# Molecular recognition between a minibinder and an alpha/beta fold hydrolase

The target was an alpha/beta fold hydrolase from Hyphomicrobiales, possibly a single domain of it.

Target sequence: MIAFAAARDHGARIAGAAAMNTVLPGVQPWSKLIADPRIWHFAFHAVPDLPETLVAGRERAYFEFFFNILAGNKAALTEDMRAALVKAYERPEALKAGFDWYRAFERDARHNAKVKPIDTPLFYLRGDADGREIGPYVEGLRAVGAQRLESRVIRNCGEYVPLEAPAQFSQVLRDLRARLETEA

Starting binder: MDEVIKEILEKYGDAISIAEFDVEDGTYKVVSSSFDDEDDASEMAATNVLFLYFKDSPTAYVIFKHFN

Co-folded model of the target and the binder:
């Protein structure tokens, strides 16, 4: 979402942009994702006020569920790291901001439906632990105007890429910068 | 701070952390954080990672989304 918008709106300044494990609201496979019962939290987080009411005071129990589902390499999410995430969410303004991210999806979907060619090089990356194929995400991004799009699967990795695969994460950043310099 | 990064922080700042990544050194410099602790590794606890490469700079901006 942020990377796509930056490439679209600031292409004169941006040499390239990348996103890991994100989906762009309104860009396929969006319709399949919001219908998938395993991704129920998109709908729940978007409800006004109720998520804050139910989660406040129970943050560890709520977010522990997602830590265990989203991580492929669960040992990488150490107790210290889990506690730090929960502590951040315990702040009421942080919890609200997190849910507001999902509440913006309908507006974001309408904005993203305005297809325009994007000449900025884009990279789309996913961990492989959720079992979802990367192809549909790549095709969705191309359909909304991503003309210079490349993709990469990050092996043995769930959604917490910097923690689960720190060496691969750093190397990807270096590889993508080097590619931009040679292809420019 | 770059205008593109300022715009991103204005829109999303409570839900994200931002670091500069020096491609040559492989090092991170946190420039905005959603976390209150001193452990830089906490910024790496993100479900979505975004990064931007600018045409006139060797550094990349790495944006970590923490909430899921």
């Amino acid at each position: 979402m942020i990377a796509f918008a930056a490439a679209r709106d600031h292409g004169a300044r941006i040499a390239g942009a990348a996103a890991m494990n994100t989906v762009l609201p309104g860009v396929q496979p969006w319709s399949k994702l919001i219908a998938d019962p395993r991704i129920w939290h998109f709908a729940f987080h978007a409800v006004p006020d109720l998520p804050e009411t139910l989660v406040a005071g129970r943050e560890r129990a709520y977010f522990e569920f997602f830590f265990n589902i989203l991580a492929g390499n669960k040992a990488a999410l150490t107790e210290d790291m889990r506690a730090a995430l929960v502590k951040a969410y315990e702040r009421p303004e942080a919890l609200k901001a997190g849910f507001d991210w999902y509440r913006a999806f309908e507006r974001d979907a309408r904005h993203n439906a305005k297809v325009k060619p994007i000449d900025t090089p884009l990279f789309y990356l996913r961990g492989d632990a959720d079992g979802r194929e990367i192809g549909p995400y790549v095709e969705g991004l191309r359909a909304v105007g991503a003309q210079r799009l490349e993709s990469r699967v990050i092996r043995n990795c769930g959604e917490y890429v910097p923690l689960e695969a720190p060496a691969q994460f750093s190397q990807v950043l270096r590889d993508l910068r080097a590619r931009l310099e040679t292809e420019a | 701070m770059d205008e593109v990064i300022k715009e991103i922080l204005e829109k999303y700042g409570d839900a994200i952390s931002i670091a500069e990544f020096d491609v040559e050194d492989g090092t991170y410099k946190v420039v905005s954080s959603s976390f209150d602790d001193e452990d830089d590794a906490s910024e790496m606890a993100a479900t979505n990672v975004l990064f931007l490469y600018f045409k006139d700079s060797p550094t990349a901006y790495v944006i970590f989304k923490h909430f899921n």

All structures and binding effects described here came from computation rather than measurement.

## 1. Binder positions 35, 48, 54 and 65

With Phe35Met, Asn48Gln, Phe54Met and Lys65Trp, the modelled complex seemed more tightly bound than the starting one. On strand 3, Gln48 exchanged a hydrogen bond to the target's Asn21 backbone for one to Val23, and reached Trp101. On strand 4, Trp65 replaced lysine against that same tryptophan, plausibly offering a broader nonpolar face. Both methionines retained most or all of their predecessors' contacts. No substitution could be credited alone, and all four entered the baseline.

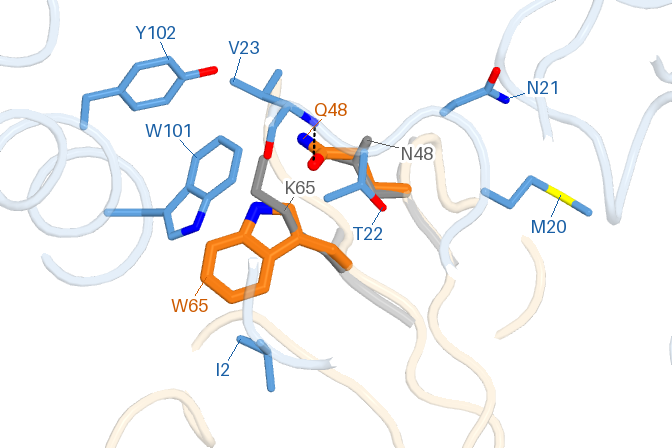
Asn48Gln and Lys65Trp near the target's Asn21, Val23 and Trp101, with old side chains gray, new ones orange and target residues blue. The close-ups each come from a single predicted structure, whose polar contacts are dashed; some don't hold up in repeat predictions, and the text doesn't count them.

## 2. Binder positions 23 and 67

Introduced into the binder, Val23Ile and Phe67Arg gave a compromised predicted affinity. Loop residue Ile23 kept valine's contacts. In the terminal loop, Phe67 had rested among the target's Tyr89, Ala94, Leu95 and Gly98, whereas arginine lay against Trp101 and held Tyr89 only through a backbone hydrogen bond. A charged group probably suited this largely nonpolar recess poorly.

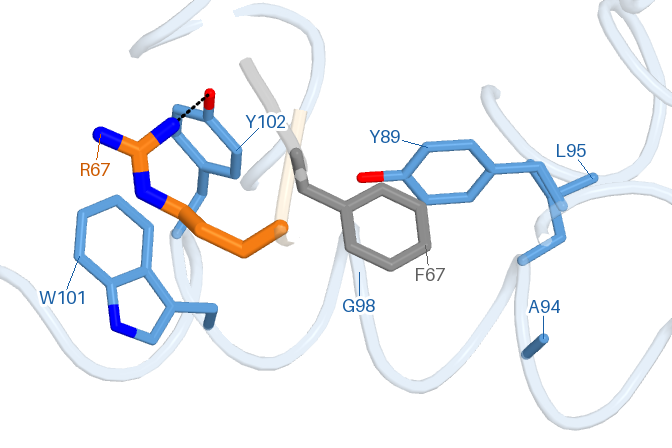
Phe67Arg with the target's Tyr89, Ala94, Leu95, Gly98 and Trp101.

## 3. Binder positions 52 and 67

Once Leu52Lys and Phe67Leu were introduced, the predicted interaction weakened greatly. Lys52, on strand 3, only grazed the target, as leucine had. Leu67 gave up the target's Ala94 and Leu95 while reaching Tyr102. The binder also shifted, and its Asp2 lost a salt bridge to the target's Arg13, so the damage could not be localized.

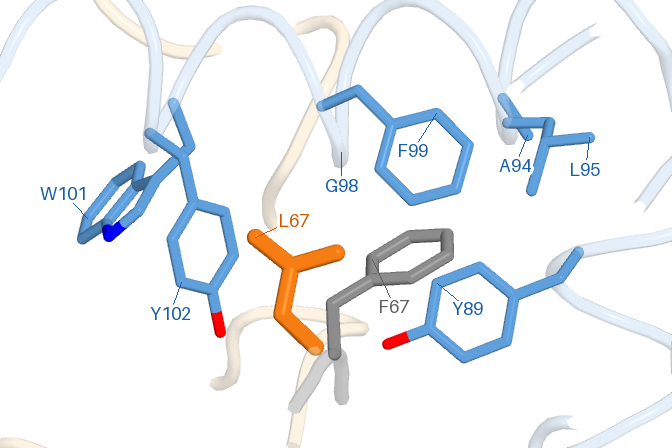
Phe67Leu with the target's Tyr89, Ala94, Leu95 and Tyr102.

## 4. Binder positions 21, 41, 51 and 68

In predicted binding, Phe21Leu, Ala41Phe, Phe51His and Asn68Leu were a long step backward from the baseline. On strand 1, Leu21 lost the ring's contacts with the target's Ser170, Leu173 and Arg174, while Phe41 found no lasting partner. His51 preserved strand pairing but placed a polar ring at a hydrophobic site, retaining only the target's Leu173 as a side-chain contact. Terminal Leu68 reached additional aromatic residues, evidently without compensating.

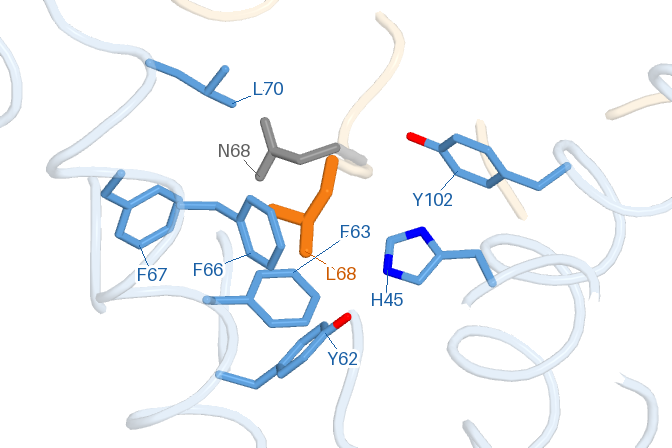
Asn68Leu with the target's His45, Tyr62, Phe63, Phe66 and Leu70.

## 5. Binder positions 35 and 65

With Met35Phe and Trp65Asn, the modelled complex seemed more loosely bound. Phenylalanine, restored to its loop, touched the target's Ala84 and Leu85 just as methionine had. The small, polar Asn65, however, scarcely reached the target's Trp101. Loss of the tryptophan pairing was the likelier cause, although it was not tested alone.

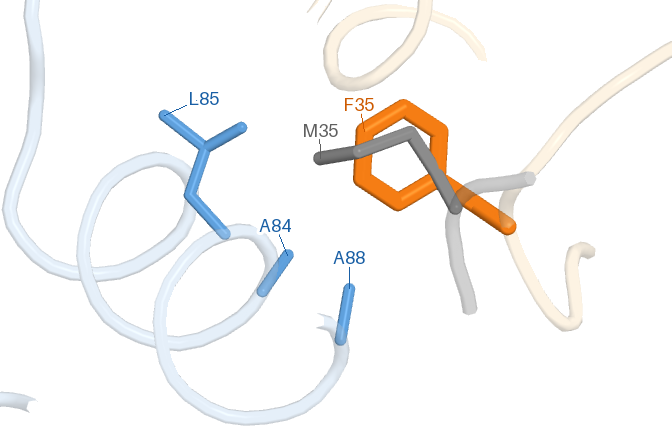
Met35Phe with the target's Ala84, Leu85 and Ala88.

## 6. Binder positions 2, 4, 46 and 49

Together, Asp2Gln, Val4Thr, Ala46Met and Val49Met severely compromised the predicted affinity. No reliable binding arrangement emerged, so new contacts could not be read. In the baseline, Asp2 had paired with the target's Arg13, Val4 had touched His10, Ala46 had skirted Pro162, and Val49 had fitted against Met20, Pro162 and Phe169. Charge removal and crowding by the methionines were both possible causes.

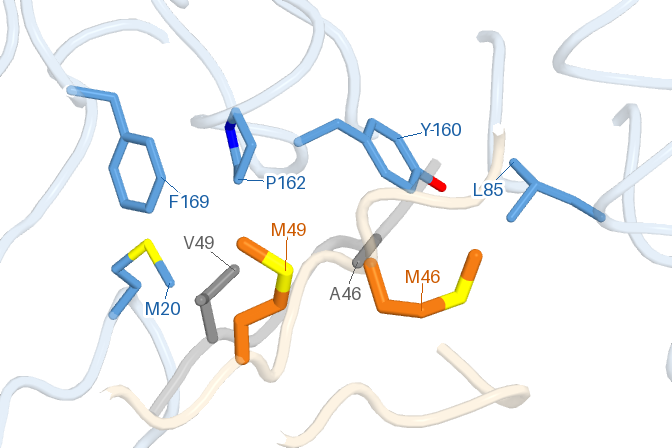
Val49Met and Ala46Met with the target's Met20, Tyr160, Pro162 and Phe169.

## 7. Binder positions 36 and 38

Once Asp36Glu and Glu38Met were introduced, the computed interaction weakened. Both original loop carboxylates had formed salt bridges with the target's Lys87. The longer Glu36 turned to Arg91 instead, and uncharged Met38 merely brushed Ala84 and Leu85. The new ion pair apparently did not make up for abandoning the lysine.

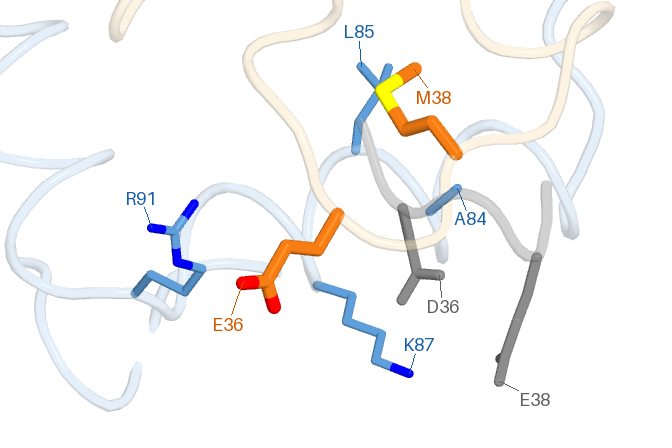
Asp36Glu and Glu38Met with the target's Ala84, Leu85, Lys87 and Arg91.

## 8. Binder positions 49 and 64

Val49Leu and Phe64Lys marked a large step backward in predicted binding. Leu49 maintained valine's contacts, including backbone pairing with the target's Met20. On strand 4, Phe64 had covered the target's Pro162 and Phe169, but lysine made no stable contact. Uncovering this hydrophobic patch offered the simplest explanation, though leucine may have contributed.

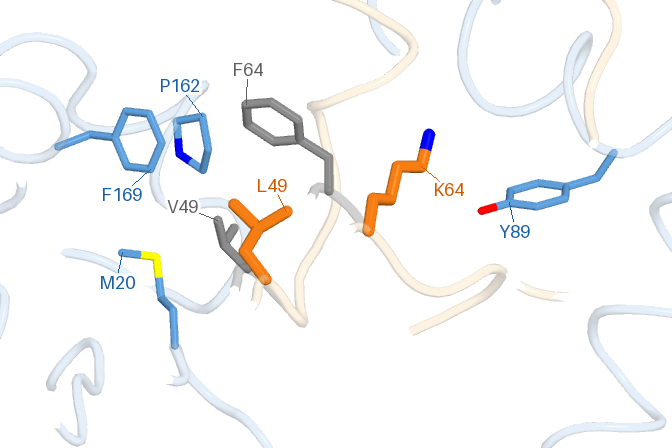
Val49Leu and Phe64Lys with the target's Met20, Pro162 and Phe169.

## 9. Binder positions 28 and 45

With Tyr28Leu and Ala45Pro, the predicted complex seemed less tightly bound. On strand 2, Tyr28 had touched the target's Phe169 and Leu173 and hydrogen-bonded to Ser170; leucine kept only Leu173. Pro45 added contact with the target's Met81 but may have constrained its loop, since the neighboring binder residue Met44 lost the target's Pro162.

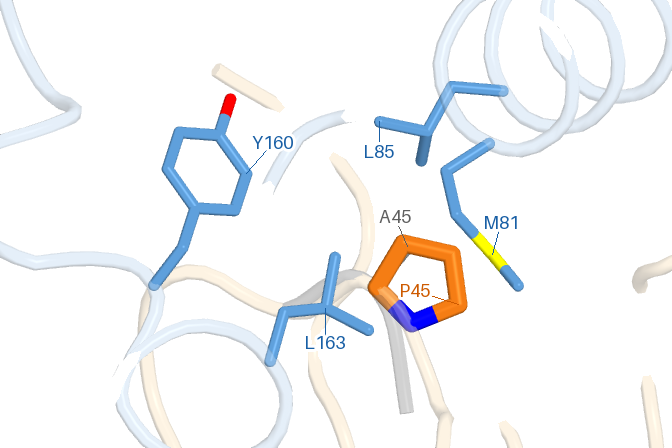
Ala45Pro with the target's Met81, Leu85, Tyr160 and Leu163.

## 10. Binder positions 4 and 51

Introduced into the binder, Val4Ile and Phe51Ile gave an improved predicted affinity. On helix 1, the slightly longer Ile4 reached the target's Ile14 as well as His10. Ile51 lost the target's Phe169 and Leu176 but kept Leu173 and backbone pairing with Ala18. Unlike histidine, isoleucine is nonpolar and β-branched, which may have suited this strand despite the reduced contact. Both substitutions joined the baseline.

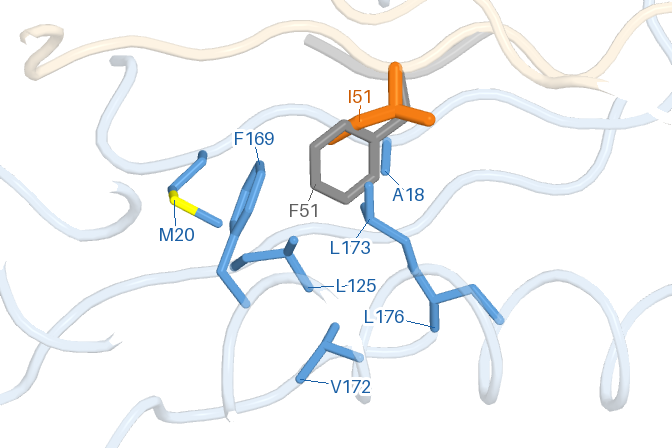
Phe51Ile with the target's Ala18, Phe169, Leu173 and Leu176.

## 11. Binder positions 14 and 23

Once Asp14Pro and Val23Asp were introduced, the modelled interaction weakened. Pro14 removed a like-charge encounter with the target's Glu93, but also all steady contact at that loop position. Asp23 gained a salt bridge to the target's Arg177, yet lost side-chain contact with Arg174 and approached negatively charged Glu181. One repulsion had apparently been traded for another.

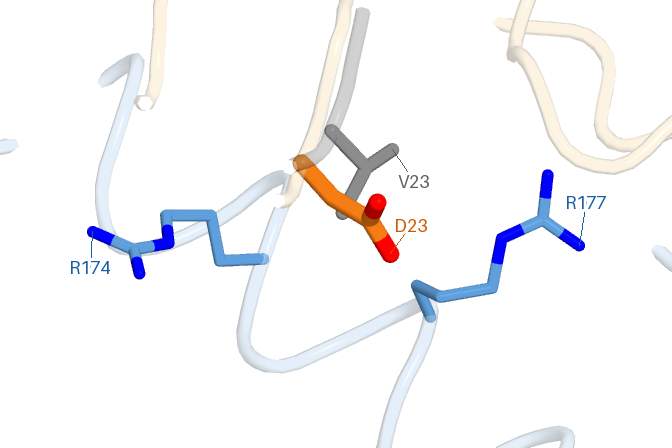
Val23Asp with the target's Arg174 and Arg177.

## 12. Binder positions 28 and 50

In predicted binding, Tyr28Gln and Leu50Trp were neither a clear gain nor a clear loss, and the baseline stayed. Gln28 relinquished the target's Phe169 and Ser170. On strand 3, Trp50 extended beyond leucine's partners, the target's Ile2 and Ala3, to Ala19, Thr22 and Trp101. The two effects may have cancelled.

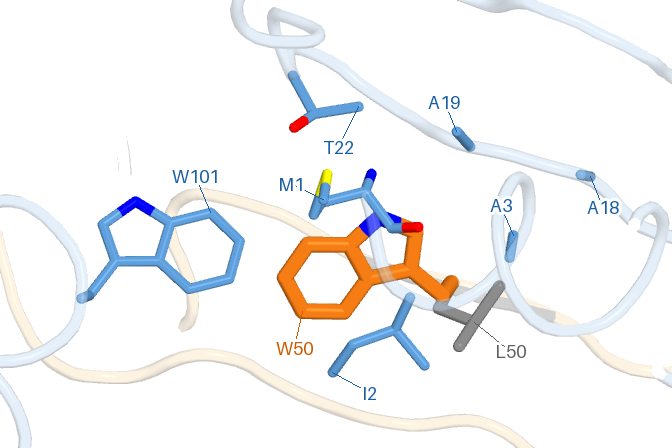
Leu50Trp with the target's Ile2, Ala3, Ala19, Thr22 and Trp101.

## 13. Binder positions 14 and 50

With Asp14Asn and Leu50Asn, the modelled complex seemed more tightly bound. Neutral Asn14 stayed against the target's Glu93 without the like charge, although a backbone hydrogen bond to Arg91 disappeared. Asn50 remained beside the target's Ile2 and Ala3 and now hydrogen-bonded to their backbone. These residues begin a helix, where unpaired amide groups often welcome such a partner. Either change could have helped, and both entered the baseline.

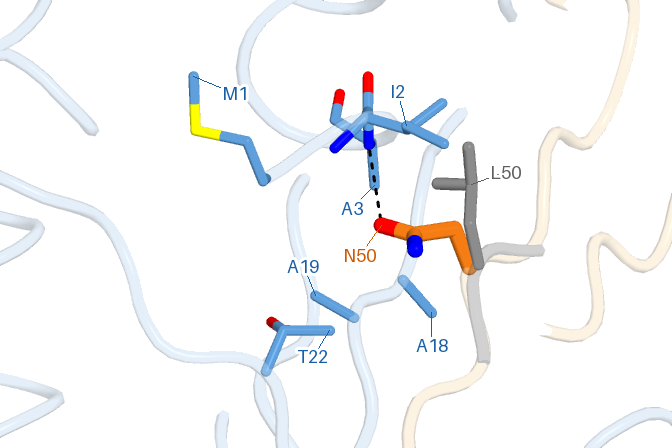
Leu50Asn with the target's Met1, Ile2 and Ala3.

## 14. Binder positions 4, 57, 58 and 66

Ile4Trp, Ser57Glu, Pro58Gln and His66Met together gave a sharply reduced predicted affinity. Bulky Trp4 added the target's Ala6 to its contacts, but the binder's nearby Glu7 lost its hydrogen bond to the target's His10, suggesting crowding. Glu57 hardly engaged the target's Arg177, and Gln58 lost proline's backbone hydrogen bond to it. Met66 preserved the backbone bond to the target's Tyr89.

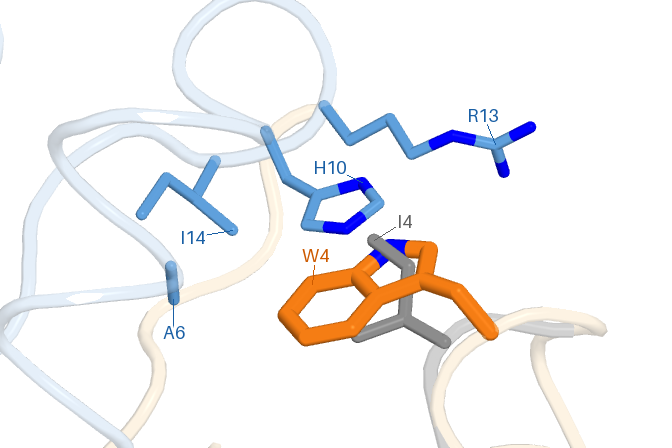
Ile4Trp with the target's Ala6, His10, Arg13 and Ile14.

## 15. Binder positions 35 and 67

Once Met35Asp and Phe67Ile were introduced, the predicted interaction weakened. Asp35 left the target's nonpolar Ala84 and Leu85 and only grazed Arg91. Ile67 retained the target's Tyr89 and Gly98 but lost Ala94. Like arginine and leucine before it, isoleucine seemed not to fill the recess as phenylalanine did, though none was tried alone.

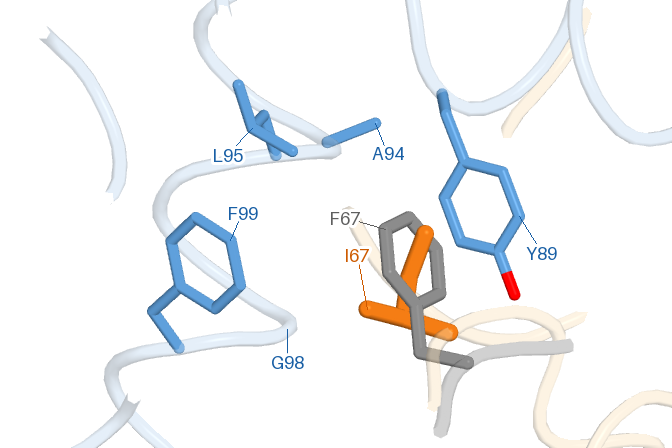
Phe67Ile with the target's Tyr89, Ala94, Leu95 and Gly98.

## 16. Binder positions 8 and 66

For computed binding, Ile8Leu and His66Tyr were a step backward from the baseline. On helix 1, Leu8 still touched the target's Ile2. Tyr66 kept the backbone hydrogen bond to the target's Tyr89 and added contact with Leu85. Elsewhere, the binder's Val62 lost the target's Phe169, but these small changes did not clearly explain the decline.

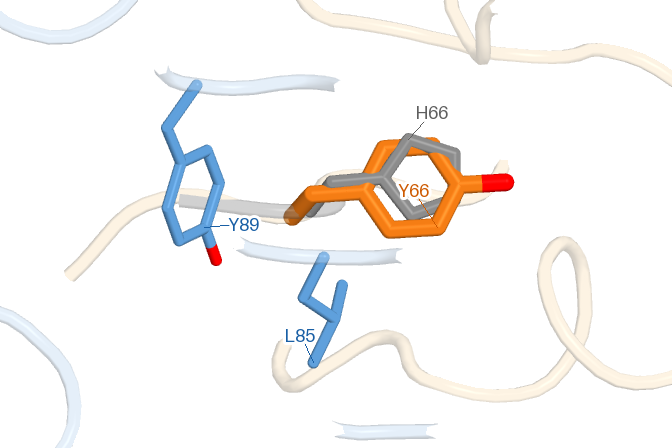
His66Tyr with the target's Leu85 and Tyr89.

## 17. Binder positions 23, 35, 48 and 53

With Val23Tyr, Met35Trp, Gln48His and Tyr53Leu, the modelled complex seemed more loosely bound. Trp35 found no new partners, while His48 added a hydrogen bond to the target's Glu159. On strand 3, Leu53 kept tyrosine's other contacts but could not hydrogen-bond to the target's Leu173 backbone. Tyr23 took over that bond, possibly displacing the binder's Phe21 and Tyr28, which both lost the target's Ser170.

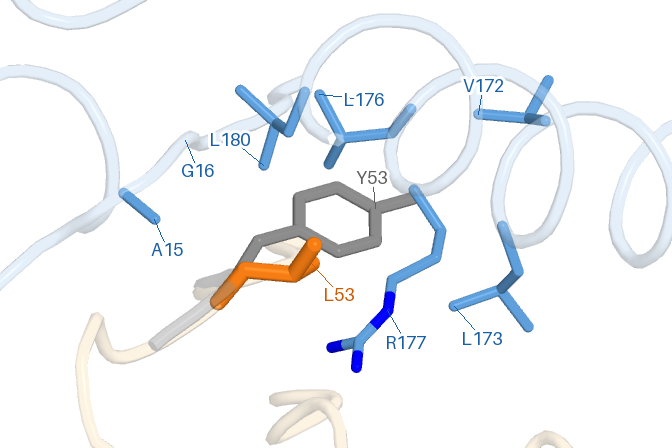
Tyr53Leu with the target's Ala15, Gly16, Leu173, Leu176, Arg177 and Leu180.

## 18. Binder positions 55 and 68

Introduced into the binder, Lys55Met and Asn68Lys left the predicted affinity essentially conserved, and neither was adopted. Lacking an amino group, loop residue Met55 lost hydrogen bonds to the target's Gly11 and Ala12 backbone. Lys68 gained a salt bridge with the target's Glu159 but gave up backbone bonds to Tyr89 and Tyr102. Gains and losses may have balanced.

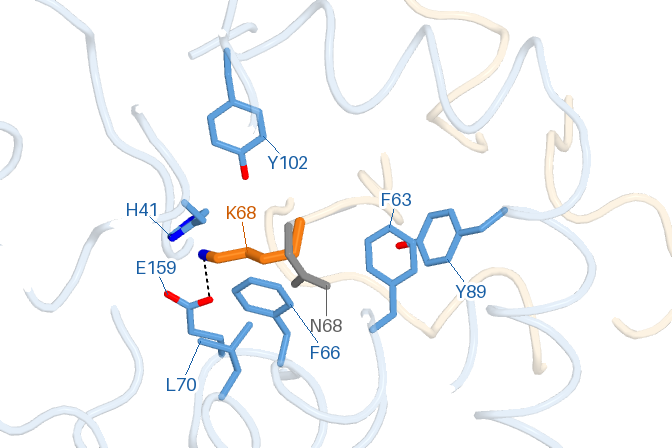
Asn68Lys with the target's His41, Phe66, Leu70, Tyr89, Tyr102 and Glu159.

## The resulting binder

Design 13 was the best overall, carrying Val4Ile, Asp14Asn, Phe35Met, Asn48Gln, Leu50Asn, Phe51Ile, Phe54Met and Lys65Trp. It was predicted to bind far better than the starting binder, with a confidently modelled interface.

Final binder: MDEIIKEILEKYGNAISIAEFDVEDGTYKVVSSSMDDEDDASEMAATQVNILYMKDSPTAYVIFWHFN

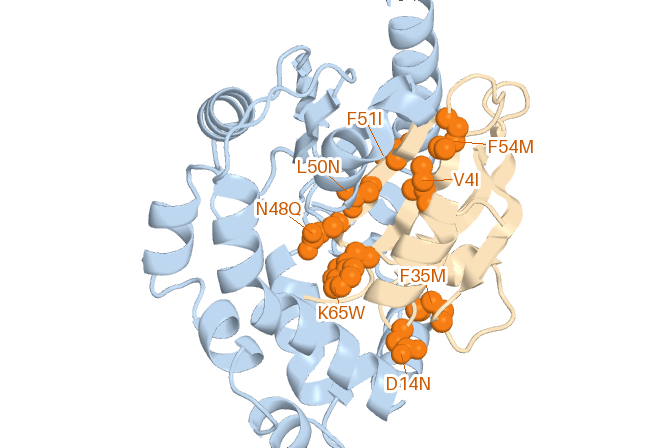
The whole final complex, with the target pale blue, the binder pale orange and side chains differing from the start as orange spheres.

## What the predictions favor

The modelled interface centered on strand pairing, with binder residues 49, 51 and 53 hydrogen-bonded to the target's backbone between Ala15 and Met20. Since substitutions always came in groups, the side-chain preferences around this core remain inferences.

The predictions favored compact, branched nonpolar residues at binder positions 4, 49 and 51, and methionine at 35 against the target's Ala84 and Leu85. Aromatic rings were favored at 21 and 28 along the target's Phe169–Arg174 helix, at 53 beside Leu176, at 64 over Pro162 and Phe169, at 65 against Trp101, and at 67 beside Tyr89 and Ala94.

Polar groups seemed best placed where they had specific partners: binder Asn50 at the target's first helix, neutral Asn14 beside its Glu93, and carboxylates at 2, 36 and 38 near its Arg13 and Lys87. The predictions disfavored charges on hydrophobic patches, acids beside target acids, and extra bulk at positions 4 and 49. An added contact or salt bridge was no guarantee of tighter predicted binding, particularly when established contacts were lost with it.